Client: Which surface of the target does this antibody Fv cover?

Consultant: A largely helical face of adenosylmethionine decarboxylase from unclassified Candidatus Gracilibacteria, plus a neighboring loop and strand. All structures and binding effects here come from prediction, not laboratory measurement.

Client: The target sequence is: MKGTHIISDLKEINFKNLKLDEKALKDFLSEIISKNGLTELGNYYHTFGKNNEITAVVALAESHISIHTWPEFSYVSLDIFVCNLKNDNSQKAKNIFYEILKFFGCKKYDYKELKRII

The starting design is: VH: EVQLQQSGAELVRPGSSVKISCKGSGYDHDNYTMNWVKQRPGQGLEWIGQIIEELDLINYNGKFKGKATLTADKSSSTAYMQLSSLTSEDSAVYFCASEGEFSDDYLDFWGQGTSVTVSS VL: DIVLTQSPASLTVSLGQRATISCRASESASKSIISYLHWYQQKPGQPPKLLIYREDNLYSGIPARFSGSGSRTDFTLTINPVEADDVATYYCQQEDFTTRTFGGGTKLEIK

The two are predicted to dock like this:
Amino acid sequence: MKGTHIISDLKEINFKNLKLDEKALKDFLSEIISKNGLTELGNYYHTFGKNNEITAVVALAESHISIHTWPEFSYVSLDIFVCNLKNDNSQKAKNIFYEILKFFGCKKYDYKELKRII
Amino acid sequence: EVQLQQSGAELVRPGSSVKISCKGSGYDHDNYTMNWVKQRPGQGLEWIGQIIEELDLINYNGKFKGKATLTADKSSSTAYMQLSSLTSEDSAVYFCASEGEFSDDYLDFWGQGTSVTVSS
Amino acid sequence: DIVLTQSPASLTVSLGQRATISCRASESASKSIISYLHWYQQKPGQPPKLLIYREDNLYSGIPARFSGSGSRTDFTLTINPVEADDVATYYCQQEDFTTRTFGGGTKLEIK
């Protein structure tokens, strides 16, 4: 097994109470990446003005995290991919997922965990 | 309403192991997180670790790594904590505690506590 | 790991007065929009009971005479007015990522 890929649909997110903006999301993701001992190489954040939708992609030395928010649908799409080549980072990916759930106050989600094989 | 029922008091010998249980009931959902907390007589609270069944994820306080082992049986809604290589320092009341809903970050439901006494 | 220092270790107040309990964190637990500091009450022979979550939110069923406040590393639990039923030990607890840390506790007594 060479990678762990978590794919999730976060549902029923209360964006009004969260008052999310680009800076808040960036600060949060940077913090949890660092606390998990993963290395951030770069990122891209974009906010769409009409509905305040945020697209975020964070490049890691081990792969990536992507988040796309859809406030009108109370929805977030989420990808977390970590490489397990040198170390088993699957626990780190799961911890990041759990912290993202807490950040969004998410009580309802779909979850799929894929194993990547060379 | 969530209720947590722990196994009864244990009197054990130094060097042995003990396994205590925490059975949950009354959950509105399929996933939950179980935490374990130690309290020595007349002392404060010390977090041991958590098990997140839905994610197959276990986090330990570093002080308890190697001392405590957390497991769970989803089919019976029961979480377990095993303490190994027992010493007098392990004599305490051990609580299980749950976040009432998955992804909550506070412990609103607590078991009654299990007293473990290690005596020679 | 975050260290939580509570003060005072014990206090004695008269019925109807205000009690103030402090909790100081060795570092800020949150850099996001959500605070992870909570307050619990524990009476002898009982498990802890949640009072305040996320710094200042009153938990369901807890009397309004309990309140929380604070920021960054300095947090306060206030009981006003103090009633006889409030004799207990009070703990702050902070969640930082995947770890949880309790303060040392503050014992409240009524004179």

Consultant: Numbering is sequential along each chain. HC and LC mark the binder's heavy and light chains; other residues are the target's.

Client: True or false: HC E54F would outperform the starting design.

Consultant: True, it is predicted to bind better and becomes the best design so far. In CDR-H2, the glutamate only grazes Y109, whereas phenylalanine lies against Y98 and Y109. An aromatic ring probably suits these tyrosines better than a charge.

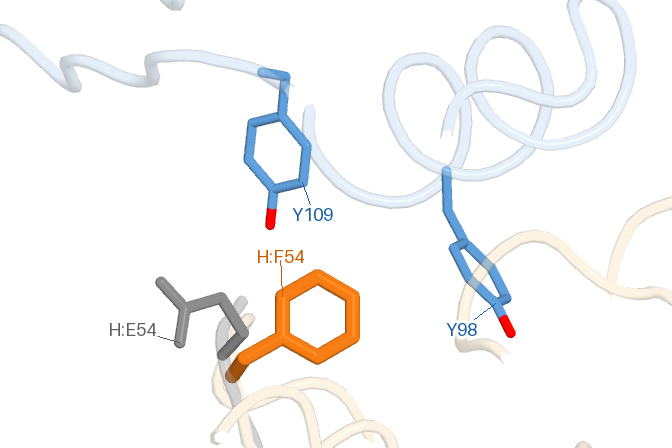
HC E54F beside Y98 and Y109, with the old side chain gray, the new one orange and target residues blue. Each close-up shows one of several predicted models, with close polar atoms joined by dashes; the text follows the consensus of the predictions, so the two can differ.

Client: Will adding HC D105S let the binder engage more strongly?

Consultant: No, less strongly in the prediction, so it is dropped. Both side chains at this CDR-H3 position merely brush K102. The aspartate may offer longer-range attraction or shape the loop; its direct contacts don't explain the loss.

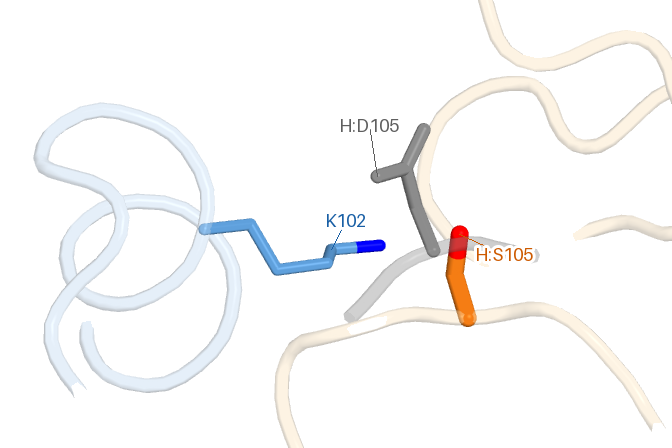
HC D105S near target K102.

Client: Does LC S32L impair binding?

Consultant: Yes, predicted binding is severely impaired, and serine stays. This CDR-L1 serine hydrogen-bonds to the A24 backbone and touches A24, D27 and F28. Leucine cannot form that bond and sits against D27 and E31, acidic neighbors that seem ill suited to it.

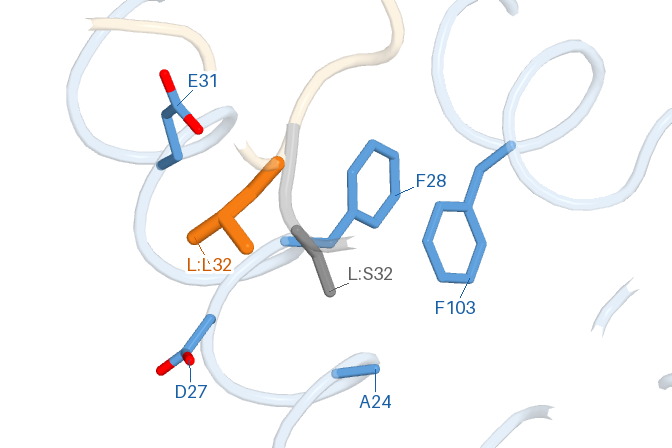
LC S32L with target A24, D27, F28, E31 and F103.

Client: How would you classify the effect of LC K31R/E95D/T98S on binding?

Consultant: Increased, by prediction, making this the best design so far. In CDR-L1, LC K31 touches F28 and pairs with E99, while arginine forms a salt bridge with E31, albeit near the positive K35. In CDR-L3, LC D95 keeps the bridge to K102, and LC S98 loosens the threonine's contact with N95. No single mutation can take the credit.

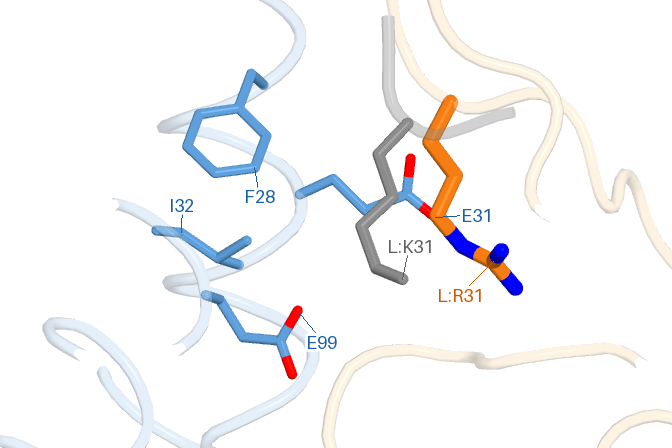
LC K31R with target F28, E31, I32 and E99.

Client: Building on that, would HC N31D/S103E with LC R100W lose grip?

Consultant: Yes, its modelled grip loosens greatly, so it is discarded. HC N31 in CDR-H1 loses its hydrogen bond to Y109. HC S103 in CDR-H3 trades L101 contact and a bond to the C106 backbone for a salt bridge with K107. LC W100 in CDR-L3 removes a like charge near K102 but finds no stable contact. The lost hydrogen bonds may outweigh the better charge pairing.

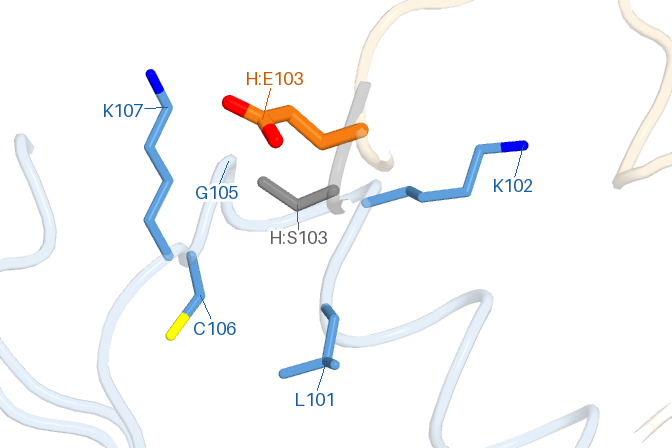
HC S103E with target L101, K102 and G105 to K107.

Client: Which way does affinity move with HC F102H/S103E and LC S32L?

Consultant: Downward, as computed, and none is kept. In CDR-H3, histidine loses the phenylalanine's L101 contact and backbone bond to Y98. It bonds to the C106 backbone in place of HC S103, whose replacement lies along G105 to K107. LC L32 now reaches L18, L20, A24 and F103. The individual effects can't be separated here.

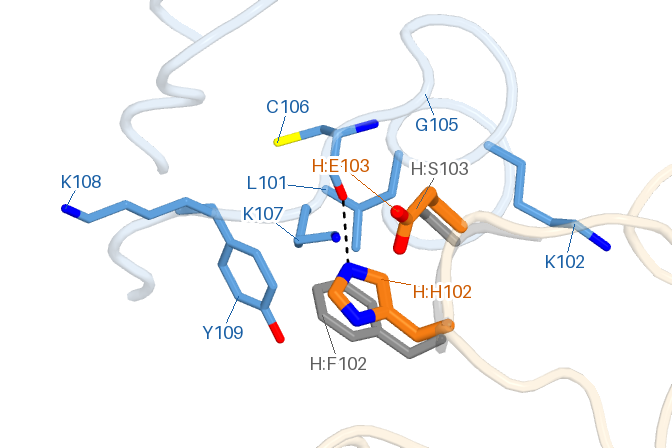
HC F102H/S103E with target L101, K102 and G105 to Y109.

Client: True or false: HC N31V with LC I33M/F97T would beat the best design so far.

Consultant: False, it is predicted to fall far short. Valine cannot hydrogen-bond to Y109. In CDR-L1, methionine gives up the isoleucine's fit against L18, A24 and F103. In CDR-L3, threonine keeps K35 and E99 but loses F28, E31, I32 and a backbone bond to N95. Reduced hydrophobic contact is a plausible cause.

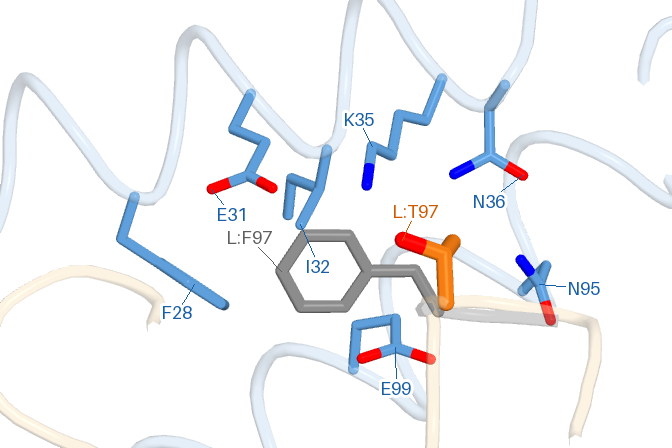
LC F97T with target F28, E31, I32, K35, N36, N95 and E99.

Client: Will HC T33I/N59D with LC F97L engage more strongly?

Consultant: No, the prediction is weaker. HC I33 in CDR-H1 makes fuller contact with Y98, but HC D59 in CDR-H2 loses the hydrogen bond to N95. LC L97 retains I32, K35 and E99 without reaching F28 or E31. Either loss could be responsible.

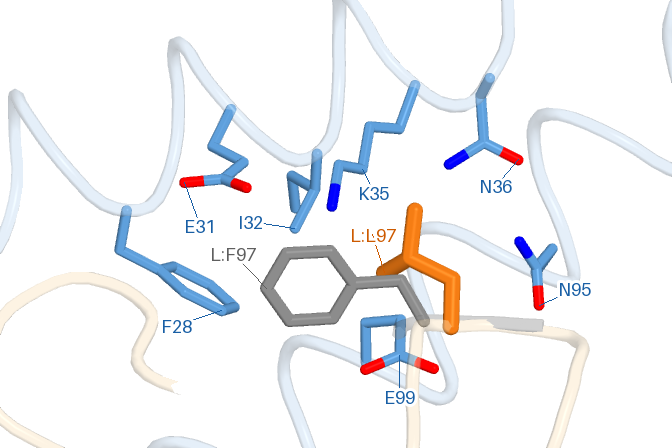
LC F97L with target F28, E31, I32, K35, N36, N95 and E99.

Client: Does HC F102H alone impair binding?

Consultant: Yes, modelled binding suffers. Phenylalanine nestles among L101, K107 and Y109, with its backbone bonded to Y98. Histidine offers just a hydrogen bond to Y109, and HC F54 loses Y98 too. The site appears to prefer a nonpolar ring.

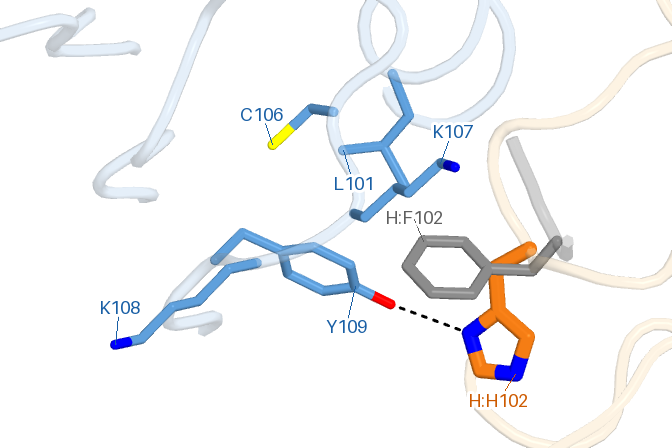
HC F102H with target L101 and C106 to Y109.

Client: How would you classify HC T33A/E101L/D105T?

Consultant: Predicted binding is decreased. Alanine and threonine lose faint contacts with Y98 and K102, respectively. In CDR-H3, HC E101 lies against K107, whereas leucine meets Y98, which HC Q50 and HC F54 let go. Removing acids near the target's lysines may contribute.

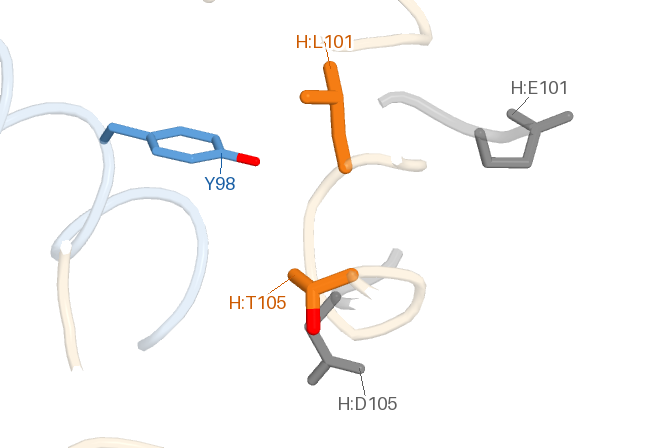
HC E101L/D105T with target Y98, the old binder overlaid on the new pose.

Client: Would HC D105H lose grip?

Consultant: Yes, its computed grip loosens sharply. Histidine touches K102 more than aspartate does, but HC Q50 and HC F102 lose their hydrogen bonds to Y98. Since serine also does worse, the aspartate's charge or influence on the loop may matter more than contact.

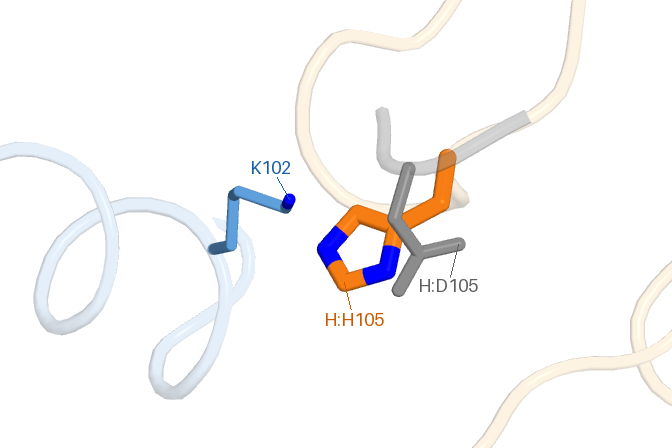
HC D105H near target K102.

Client: Which way does affinity move with LC S32L alone, now that LC K31R/E95D/T98S is in place?

Consultant: It stays about level in the prediction, so the mutation isn't adopted. Leucine gives up F28 and the A24 backbone bond but settles among L18, L20, A24 and F103. That hydrophobic setting may compensate, unlike the acidic one it meets in the earlier background.

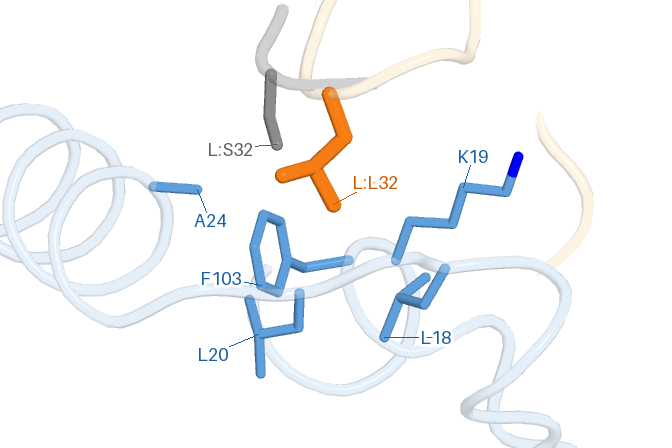
LC S32L with target L18, K19, L20, A24 and F103, the old binder overlaid on the new pose.

Client: True or false: HC L55A would outperform the best design so far.

Consultant: False, it is predicted to underperform badly. Alanine keeps this CDR-H2 position's backbone bond to K94 but loses the leucine's contacts with target F97, Y98 and Y111. That aromatic cluster seems to need a bulky hydrophobic partner.

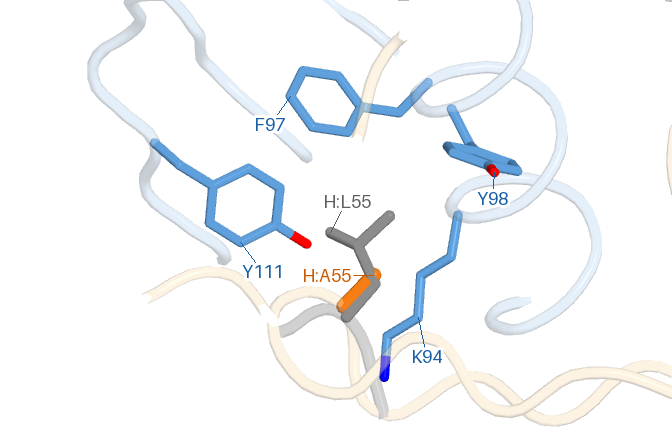
HC L55A with target K94, F97, Y98 and Y111.

Client: Will LC I34V engage more strongly?

Consultant: No, about as strongly by prediction, so isoleucine stays. Both residues rest against F103 from CDR-L1, suggesting that the extra carbon matters little.

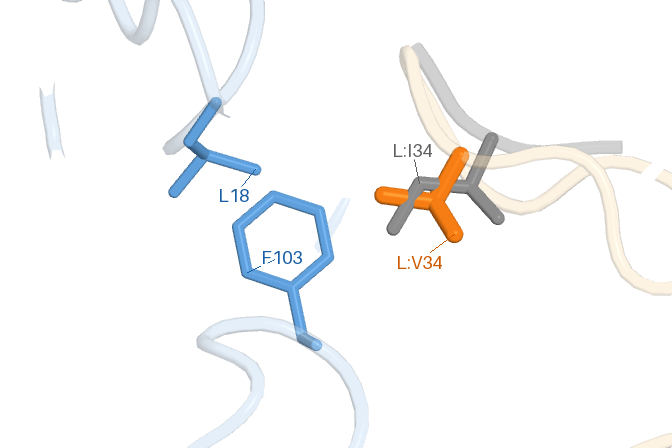
LC I34V with target L18 and F103.

Client: Does HC F54W/D105P with LC F97L impair binding?

Consultant: Yes, predicted binding drops steeply. Tryptophan keeps Y109 but exchanges Y98 and L101 for target F97. Proline touches K102 but removes the charge and may constrain CDR-H3. LC L97 loses F28 and the backbone bond to N95. Any of these could contribute.

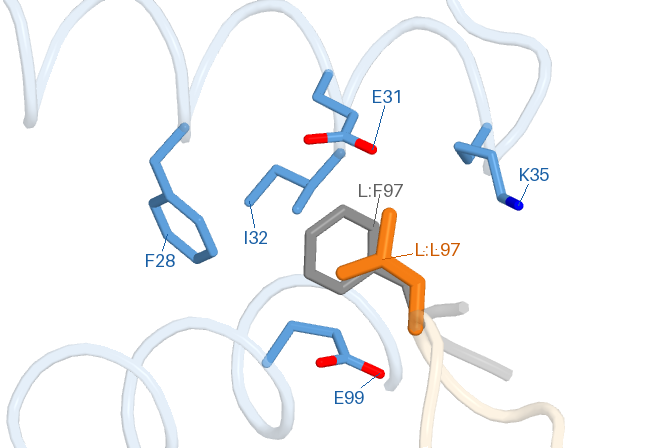
LC F97L with target F28, E31, I32, K35 and E99.

Client: Which design is best overall?

Consultant: HC E54F with LC K31R/E95D/T98S, predicted to bind far better than the start, with a confidently modelled interface. Its sequence is: VH: EVQLQQSGAELVRPGSSVKISCKGSGYDHDNYTMNWVKQRPGQGLEWIGQIIEFLDLINYNGKFKGKATLTADKSSSTAYMQLSSLTSEDSAVYFCASEGEFSDDYLDFWGQGTSVTVSS VL: DIVLTQSPASLTVSLGQRATISCRASESASRSIISYLHWYQQKPGQPPKLLIYREDNLYSGIPARFSGSGSRTDFTLTINPVEADDVATYYCQQDDFSTRTFGGGTKLEIK

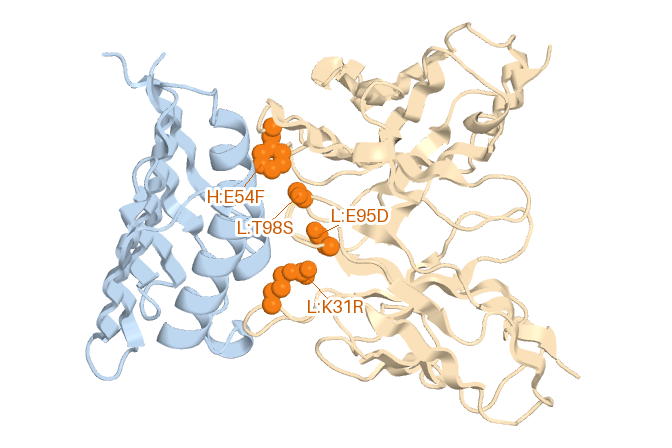
The final complex, target pale blue and binder pale orange, with changed side chains as orange spheres.

Client: What does this target want from a binder?

Consultant: The predictions favor hydrophobic cover over target F97, Y98, L101, Y109 and Y111, supplied by phenylalanines at HC 54 and HC 102 and leucine at HC 55. They also favor aspartate at HC 105, despite its slight contact.

With less certainty, because the evidence comes from combined mutations, they favor LC F97 against F28 and I32, LC I33 near L18 and F103, and neutral hydrogen-bonding side chains at HC 31, HC 59 and HC 103. The best design also pairs LC R31 with E31 and LC D95 with K102.

Valine is tolerated at LC 34, while leucine at LC 32 depends on its background and at best ties. The predictions argue against shrinking the hydrophobic anchors, making them polar, or gaining a local contact at the expense of those around Y98.